# Maturing a Nanobody Against an EthD Family Reductase

The target is an EthD family reductase from Actinomycetota; the sequence shown may be one domain of it. The binder is a nanobody, a single antibody domain that makes contact mainly through three loops. Both chains are numbered sequentially from their first residue.

Target sequence: MSQYIHLVFSDPPAEVPADEYNAWYDAHVLEILAVDGWEAATRYAVDEVVGADGASRFRFLSLYELSVPPDVAVANLAAAGMGNADSYVDKKDDDAGTLPLPDWFTGIAFGSWNCTQLGDRITT

Starting nanobody: EVQLVESGGGLVQPGGSLRLSCAASGFTFSGRNRAWFRQAPGKEREFVAESFSVDKIFYGASVVGRFTMSRDDSKNTVYLQMNSLRAEDTAVYYCAAQKGGPFAAGEYYWGQGTLVTVSS

Folding the sequences together gives this model.
């Protein structure tokens, strides 16, 4: 069980079909997991929360399990060329053998958070 | 060099309104997350609002319903419309922009801040 996780909430533009988005995203996750300290990922569809006040929501969540503290994990992403939005977007079309960015990539809304486990996992 | 420049702060009476602006330069991906924070004297910095897109904006509980954030990515500028101001809103207001890549949270570029004083 990882002491650290990284959460990425995301929402593609409304015109992008969910199956197309998720197919790209599943391949994208494999690029992230190739980075040192990024050990595993689980993807979720985010269901509508009953009683939400109409605030905007993200439709998707990626939960990453980290084997290192989050500041180290983020530094490792940067060393792999994924740590700066300008650099990442500009470089993807130049790299042979990497997953190309879809035309709608810059329209995706991302929100992400690093989390530290507060205590032992609680079970019954 | 990334620069964030806030403007629009000043002295206003309770119940009044102000509109803050933050112009950014030095980065090319204008769709990155943008945020407003504030810090009152002797207090910790407080989250005010964050825009994840033009339509995906979240507010701190102390300002929801009174403040409205908007963005104009063509001008690389964000705005904070502050209505129904209270003395408790007195603070230095900072704009921020996501520093890391789209998946790598936790760091911001910061502006220098603009002072808002709400006083009779």

The target site is largely nonpolar and aromatic, with helical residues such as Ala85, Tyr88 and Phe105, the strand residue Phe110 and the loop residue Phe58. Acidic residues, notably Asp11 and Asp86, lie among them.

No laboratory test stands behind what follows: the structures and the effects on binding are all model predictions. Each variant was built on the reference, the best design so far, and replaced it only if predicted to bind better.

## Asparagine at 53, glycine at 99, phenylalanine at 102

The substitutions were asparagine in place of Ser53, glycine in place of Lys99 and phenylalanine in place of Pro102. In the reference, binder Pro102 packed against target Ala85, Phe105 and Phe110. Ser53 only grazed Ala109, and Lys99 only grazed Gly83 and Asn84.

The predicted affinity class for this trio was compromised, and the reference stayed. The model could not place the new side chains reliably. Phenylalanine is much bulkier than proline, so crowding is one possible cause.

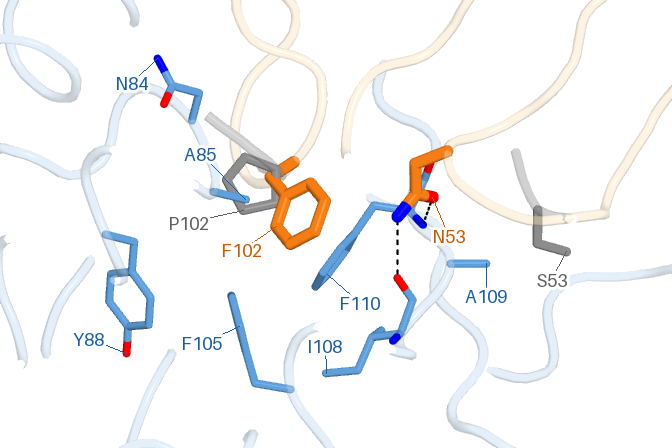
Binder Phe102 and Asn53 in orange, the side chains they replace in gray, and target residues including Ala85, Phe105 and Phe110 in blue. Here and below, any dashes link polar atoms that lie close in one sampled model; the discussion ignores those that don't recur across predictions.

## Serine at 57, valine at 105

Serine was introduced in place of Ile57, which had no steady target contact, and valine in place of Ala105. Binder Ala105 packed on target Ser112 and bonded to it through its backbone.

Versus the reference, this variant was probably an equally good binder, so nothing was carried forward. Val105 packed on target His6, Ser112 and Asn114, but the backbone hydrogen bond was gone. The extra nonpolar contact may simply have offset that loss.

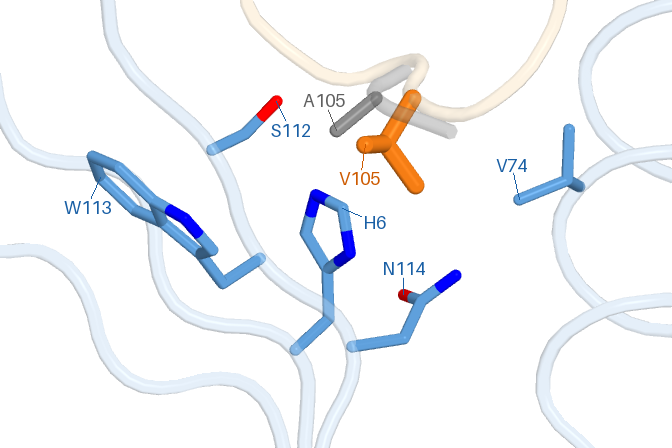
Binder Val105 in place of Ala105, near target His6, Ser112 and Asn114.

## Leucine at 52, isoleucine at 105

Leucine took the place of Phe52, and isoleucine the place of Ala105. Binder Phe52 packed against target Phe58, Phe110, Gly111 and Trp113, while Ala105 held its contacts with Ser112.

Introduced into this binder, the pair was predicted to be a severe setback for binding. The reference stood, and the variant's own contacts could not be modelled with confidence. Leucine has no aromatic ring to offer the target's aromatic residues, which may have contributed.

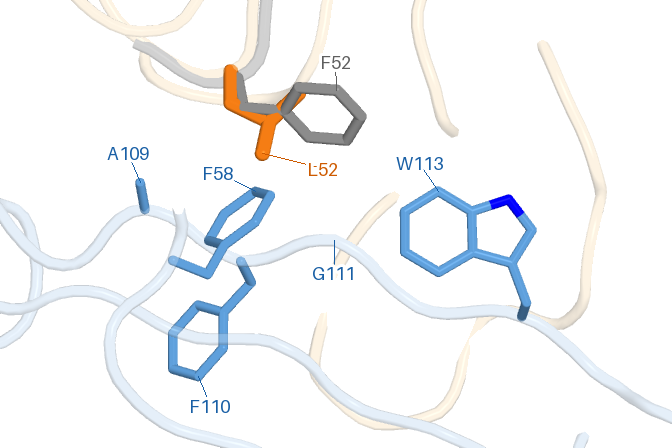
Binder Leu52 in place of Phe52, laid onto the reference's pose, with target Phe58, Phe110 and Trp113.

## Tyrosine at 52, aspartate at 109

Tyrosine replaced Phe52, and aspartate replaced Tyr109. Phe52 still had its aromatic neighbors on the target; binder Tyr109 made only light contact with target Asn84.

With both substitutions in the reference, binding to the target was predicted to be greatly weakened, and neither was kept. No dependable arrangement emerged. Tyrosine retains the ring at position 52 but adds a polar hydroxyl in mostly nonpolar surroundings, a plausible but unproven cause.

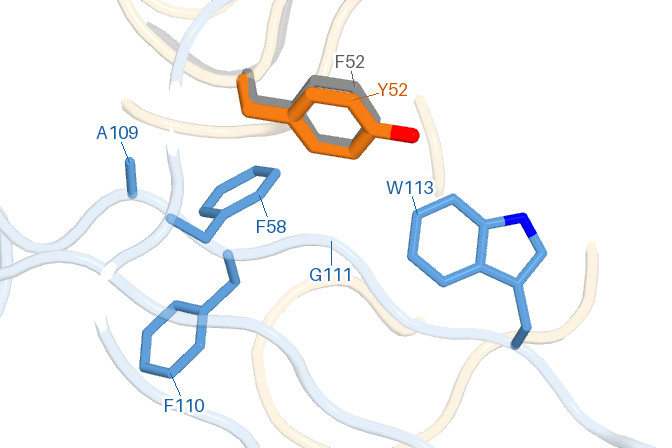
Binder Tyr52 in place of Phe52, with target Phe58, Phe110 and Trp113.

## Leucine at 29, leucine at 56, isoleucine at 58

Here leucine replaced both Phe29 and Lys56, and isoleucine replaced Phe58. Binder Phe29 packed on target Ala85 and Thr106, with a backbone hydrogen bond to Asp86. Lys56 formed a salt bridge with target Asp11, hydrogen-bonded to the backbone of Arg57 and packed on several neighbors. Binder Phe58 packed on target Phe58.

The predicted affinity class was compromised, leaving the reference in place. The new contacts were too uncertain to read. Leucine at 56 cannot pair with Asp11's negative charge, which probably mattered, though the three effects cannot be separated.

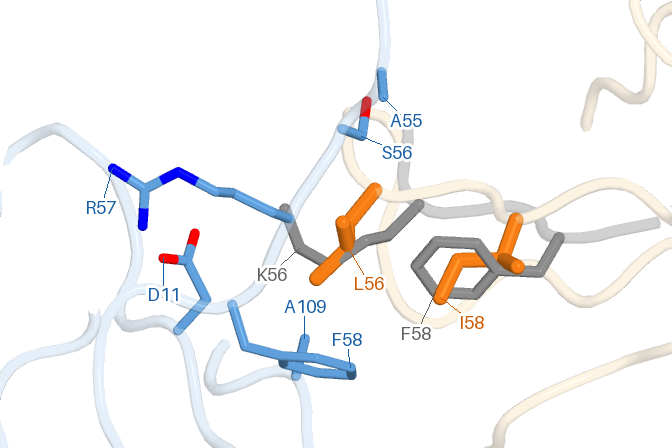
Binder Leu56 and Ile58 in place of Lys56 and Phe58, near target Asp11, Arg57 and Phe58.

## Tyrosine at 29, leucine at 52

Tyrosine was placed at Phe29 and leucine at Phe52. The first residue lay against target Ala85 and Thr106, the second against the aromatic group around Phe110.

Versus the reference, this variant was probably the weaker binder, and it was set aside. Its interface was not resolved with any certainty. The loss of an aromatic ring at 52 is a reasonable suspect, but the pairing does not show what tyrosine at 29 did.

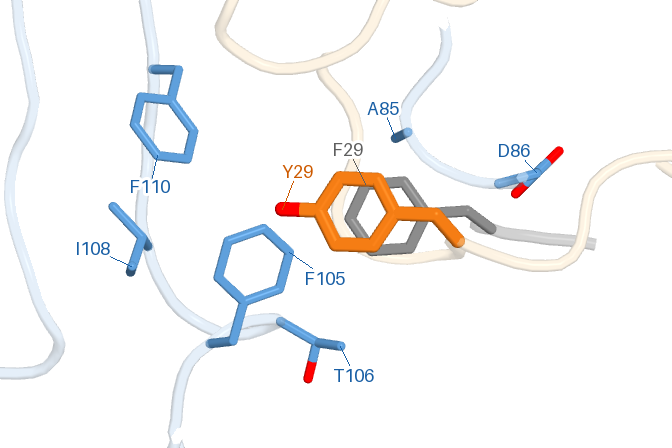
Binder Tyr29 in place of Phe29, near target Ala85, Asp86 and Thr106.

## Tyrosine at 27, methionine at 103

Tyrosine replaced Phe27, which brushed target Asp86, and methionine replaced Phe103. Binder Phe103 was deeply involved: it packed on target His28, Ile32, Tyr88, Phe105 and Phe110, and its backbone bonded to His6.

Introduced together, these substitutions were predicted to be a major setback for binding, and the reference held. The model settled on no reliable set of contacts. Methionine is nonpolar but not aromatic, so it may have been a poorer partner for the rings of Tyr88, Phe105 and Phe110.

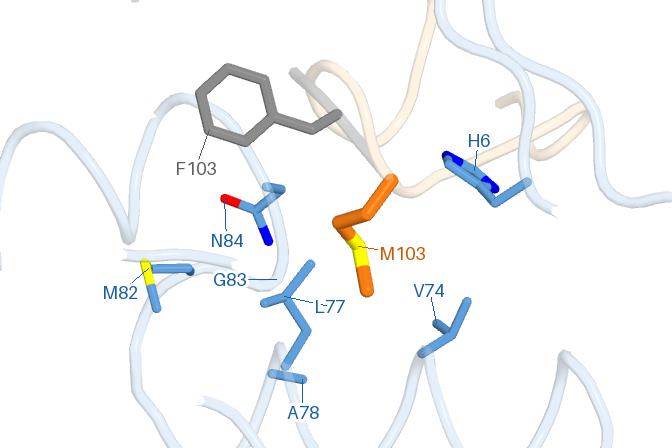
Binder Met103 in place of Phe103, with target His6, Leu77 and Met82 among the residues drawn.

## Valine at 27, tyrosine at 33, leucine at 58

Valine replaced Phe27, tyrosine replaced Asn33 and leucine replaced Phe58. Binder Asn33 used its side chain to hydrogen-bond to the backbone of target Phe110. Phe27 lightly touched Asp86, and binder Phe58 packed on target Phe58.

With the three in the reference, binding was predicted to be greatly weakened, so none was retained. The resulting interface remained unclear. Tyrosine is much larger than asparagine and may not have fitted the same space, but the other two changes may share the blame.

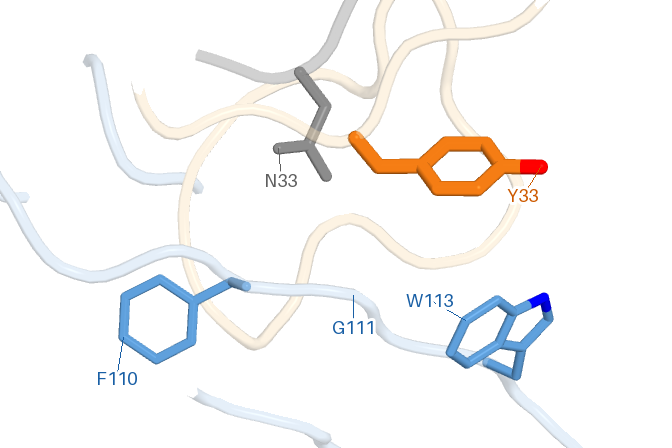
Binder Tyr33 in place of Asn33, near target Phe110, Gly111 and Trp113.

## Leucine at 52, proline at 105

Leucine again replaced Phe52, this time with proline in place of Ala105. The old residues supplied the aromatic packing around target Phe110 and the backbone hydrogen bond to target Ser112.

The predicted affinity class was severely compromised; the reference did not change. No trustworthy contacts were available for the variant. Proline lacks the backbone N–H of other residues, which limits its hydrogen bonding, while leucine removes a ring. Either could have hurt.

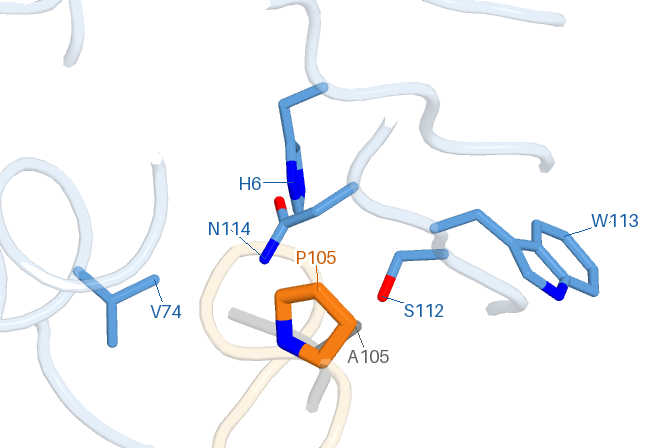
Binder Pro105 in place of Ala105, near target His6, Ser112 and Asn114.

## Leucine at 52, tyrosine at 101

Leucine at Phe52 was now paired with tyrosine in place of Gly101. Binder Gly101 shared a backbone-to-backbone hydrogen bond with target Gly83.

Versus the reference, this variant was probably much the weaker binder, and the reference carried on. Where the new residues would sit was not convincingly predicted. Tyrosine puts a large side chain where glycine had none, so a clash is conceivable alongside the lost ring at 52.

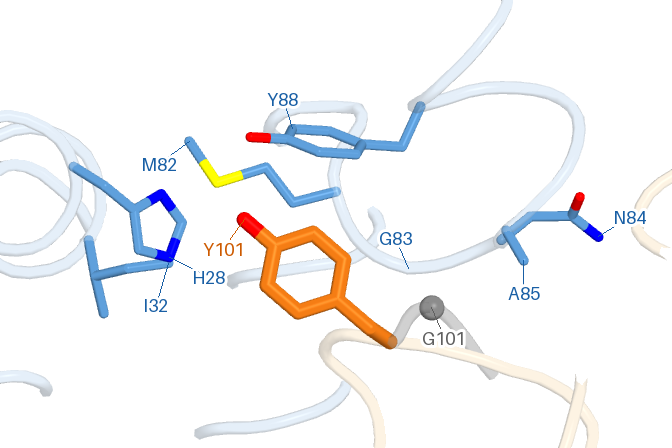
Binder Tyr101 in place of Gly101, laid onto the reference's pose, with target Gly83, Ala85 and Tyr88.

## Arginine at 56, arginine at 101

Arginine replaced both Lys56, the partner of target Asp11, and Gly101, the backbone partner of target Gly83.

Introduced into this binder, the two arginines were predicted to be a large setback for binding, and they were dropped. Their contacts could not be assigned confidently. Arginine keeps lysine's positive charge, so loss of charge at 56 cannot be the explanation. A bulky, charged side chain at 101 may be part of it.

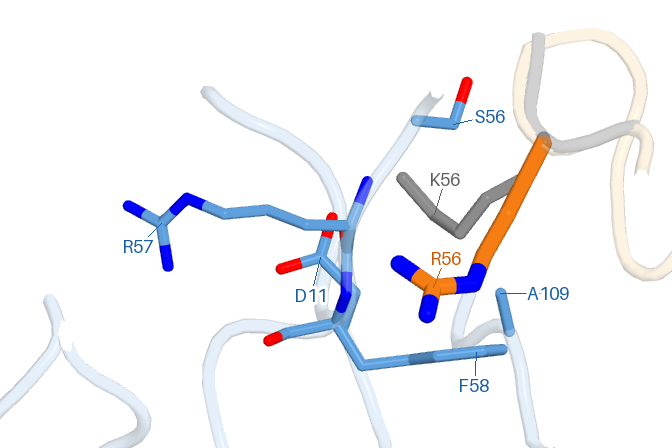
Binder Arg56 in place of Lys56, laid onto the reference's pose, with target Asp11, Arg57 and Phe58.

## Methionine at 29, asparagine at 55, glycine at 104

Methionine replaced Phe29, asparagine replaced Asp55 and glycine replaced Ala104. Phe29 packed on target Ala85 and Thr106, Asp55 made a backbone hydrogen bond to target Ser56, and Ala104 lightly touched His6, Val74, Leu77 and Ser112.

With these in the reference, binding was predicted to be greatly weakened, and the reference remained. The modelled interface was too doubtful to interpret. The earlier contacts do not explain so large a drop, nor which substitution drove it.

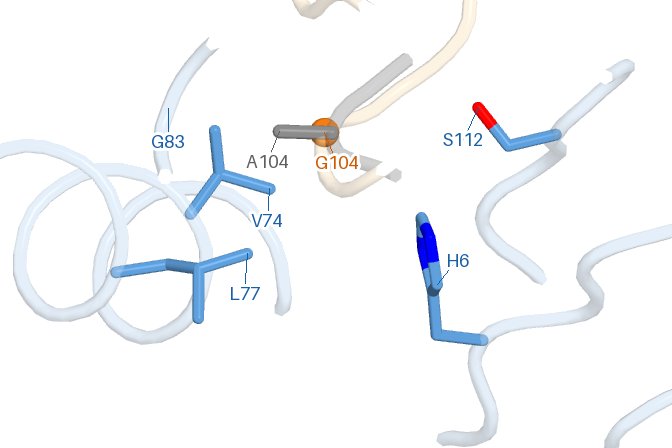
Binder Gly104 in place of Ala104, near target His6, Val74 and Leu77.

## Arginine at 28, glycine at 102

Arginine replaced Thr28, which hydrogen-bonded to target Asp86 through both backbone and side chain. Glycine replaced Pro102, which packed on target Ala85, Phe105 and Phe110.

The predicted affinity class was improved, and both substitutions entered the reference. Arg28 kept the backbone bond to Asp86 and gained salt bridges with target Asp90 and Asp93. Gly102 gave up proline's packing but gained a backbone bond to His6. Lys99 now bonded to Ala85, backbone to backbone, while Gly101 lost its bond to Gly83. Positive charge facing acidic residues is the likeliest benefit, though glycine's share is unknown.

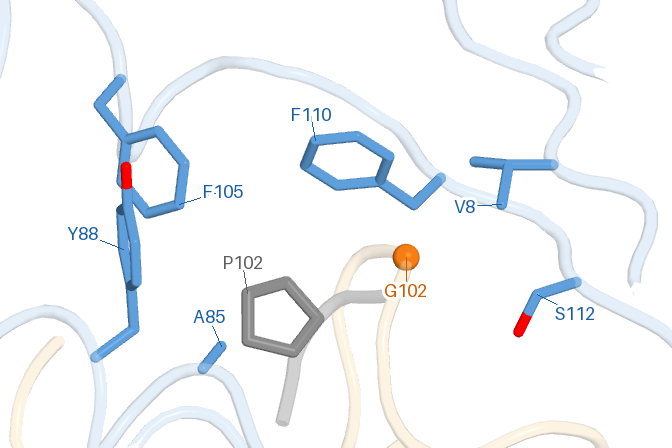
Binder Gly102 in place of Pro102, near target Ala85, Phe105 and Phe110.

## Leucine at 31, leucine at 103, serine at 104

Leucine replaced Gly31 and Phe103, and serine replaced Ala104. In the new reference, Phe103 packed on target His28, Ile32, Met82, Asn84, Ala85 and Tyr88. Gly31 and Ala104 made only faint contact, with Thr106 and Gly83 respectively.

Versus the reference, this variant was probably far the weaker binder, and it was not adopted. No firm contacts could be read from it. Leucine at 103 again removes an aromatic ring from a crowded contact point, a likely contributor.

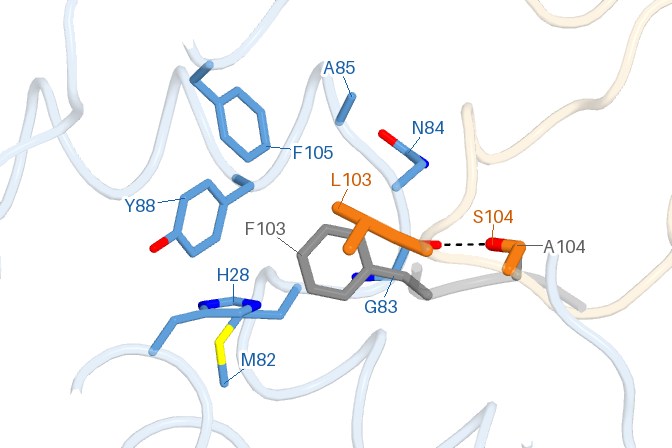
Binder Leu103 and Ser104 in place of Phe103 and Ala104, near target His28, Met82 and Tyr88.

## Isoleucine at 52, valine at 101, isoleucine at 106

Isoleucine replaced Phe52 and Gly106, and valine replaced Gly101. Phe52 now packed on target Phe58. Gly101 lay close to Ala85, Phe110 and Ser112, and Gly106 close to Ser112, both with little contact.

Introduced together, they were predicted to be a serious setback for binding, and the reference was unchanged. The model offered no secure placement. Isoleucine is nonpolar but cannot replace an aromatic partner for Phe58; the two former glycines may also matter.

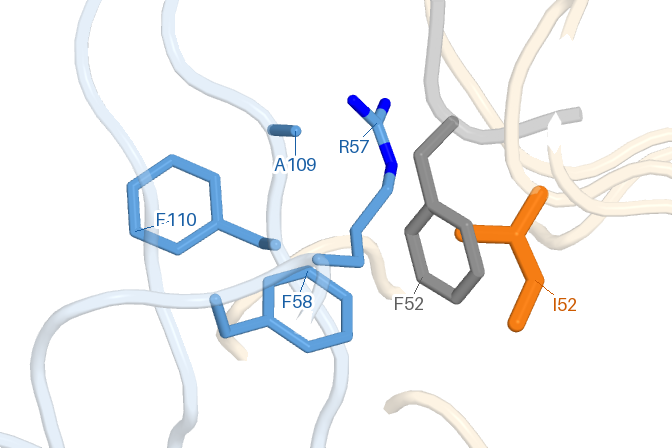
Binder Ile52 in place of Phe52, near target Phe58, Ala109 and Phe110.

## Glycine at 28, tyrosine at 52

Glycine replaced Arg28, with its salt bridges to target Asp90 and Asp93, and tyrosine replaced Phe52, which packed on target Phe58.

With both in the reference, binding was predicted to be greatly weakened, so Arg28 and Phe52 were kept. The variant's interface was not reliably defined. Glycine has no side chain to carry a charge, so those salt bridges could not form, a probable part of the loss.

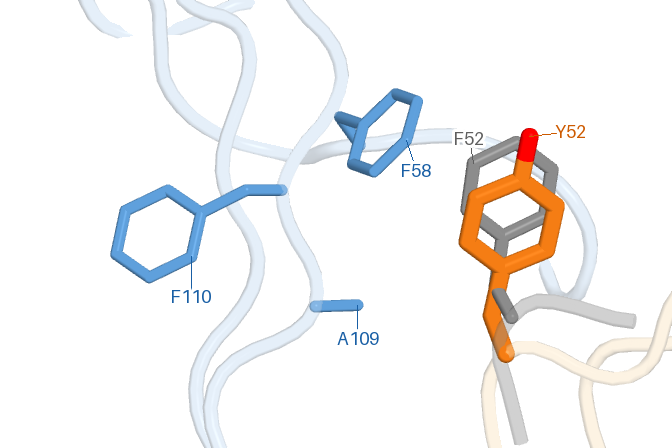
Binder Tyr52 in place of Phe52, near target Phe58, Ala109 and Phe110.

## Lysine at 28, arginine at 56, alanine at 101

Lysine replaced Arg28, arginine replaced Lys56 and alanine replaced Gly101. Arg28 faced target Asp86, Asp90 and Asp93; Lys56 paired with Asp11; Gly101 made slight contact with Ala85, Phe110 and Ser112.

The predicted affinity class was severely compromised, and the reference persisted. Its new contacts stayed unsettled. Both charged positions kept their positive charge and alanine is small, so the known contacts do not account for the size of the loss.

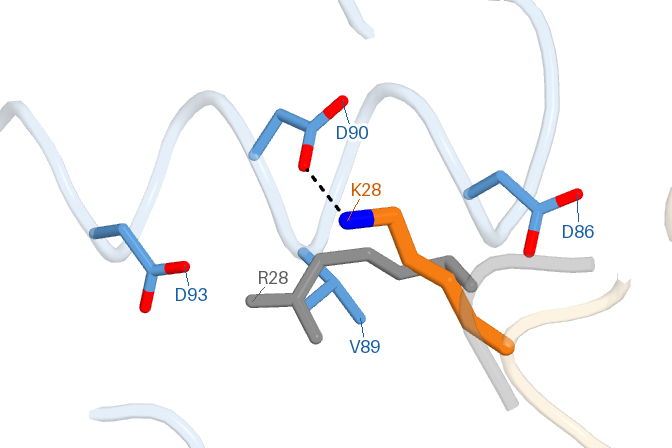
Binder Lys28 in place of Arg28, near target Asp86, Asp90 and Asp93.

## Tyrosine at 29, isoleucine at 101, leucine at 104

Tyrosine replaced Phe29, which packed on target Ala85, Val89 and Thr106. Isoleucine replaced Gly101 and leucine replaced Ala104, two residues with only marginal contacts.

Versus the reference, this variant was probably much the stronger binder, and all three substitutions were adopted. Tyr29 packed on target Ala85, Val89 and Phe105, with a backbone bond to Asp86. Ile101 packed on Ala85, Tyr88, Phe105 and Phe110, and Leu104 on Val74, Leu77 and Gly83. Arg28 lost its salt bridge with Asp93 but kept the one with Asp90. Added nonpolar contact probably helped, though the gain cannot be divided among the three.

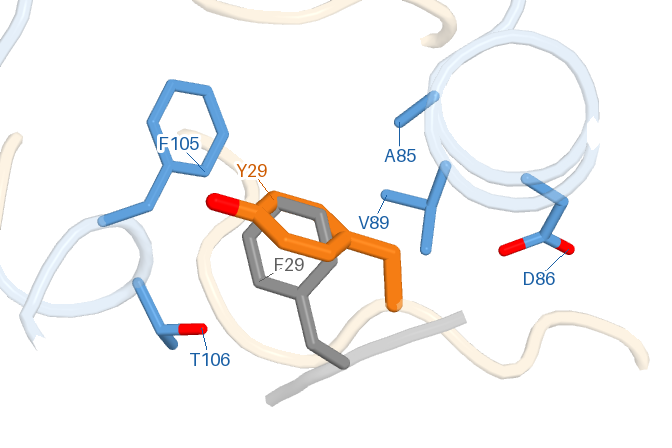
Binder Tyr29 in place of Phe29, near target Ala85, Asp86 and Phe105.

## The best design

This last variant was the best overall, predicted to bind far better than the start. It carries Arg28, Tyr29, Ile101, Gly102 and Leu104, and its modelled interface is moderately confident.

Final nanobody: EVQLVESGGGLVQPGGSLRLSCAASGFRYSGRNRAWFRQAPGKEREFVAESFSVDKIFYGASVVGRFTMSRDDSKNTVYLQMNSLRAEDTAVYYCAAQKGIGFLAGEYYWGQGTLVTVSS

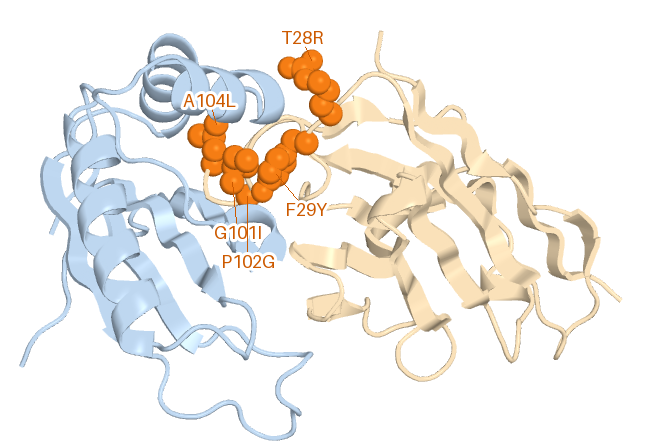
The whole final complex, target pale blue and binder pale orange, with the side chains that differ from the start as orange spheres.

## What this target wants from a binder

The predictions favor positive charge near the target's acids: arginine at binder position 28 for Asp86 and Asp90, Arg32 (never varied) for Asp86, and lysine at 56 for Asp11. Lysine at 28 and arginine at 56 appeared only in weaker variants, so charge alone may not suffice.

They also favor phenylalanine at 52 and 103. Every replacement tried there, whether leucine, isoleucine or tyrosine at 52, or methionine or leucine at 103, came with a predicted loss, though always alongside other changes. Position 29 seems to suit an aromatic residue, and Asn33 is best left to bond with Phe110's backbone.

In the third loop, the best design pairs isoleucine at 101 and leucine at 104 with glycine at 102. This is not a general license for bulk or greasiness: valine, tyrosine and arginine at 101 all accompanied large losses. Position 105 tolerated valine without gain.

What to avoid, then, is trimming the aromatic anchors, removing charge opposite the acids, or placing polar or charged bulk at 101. Because substitutions were tested in groups, these remain predicted tendencies, best checked one at a time.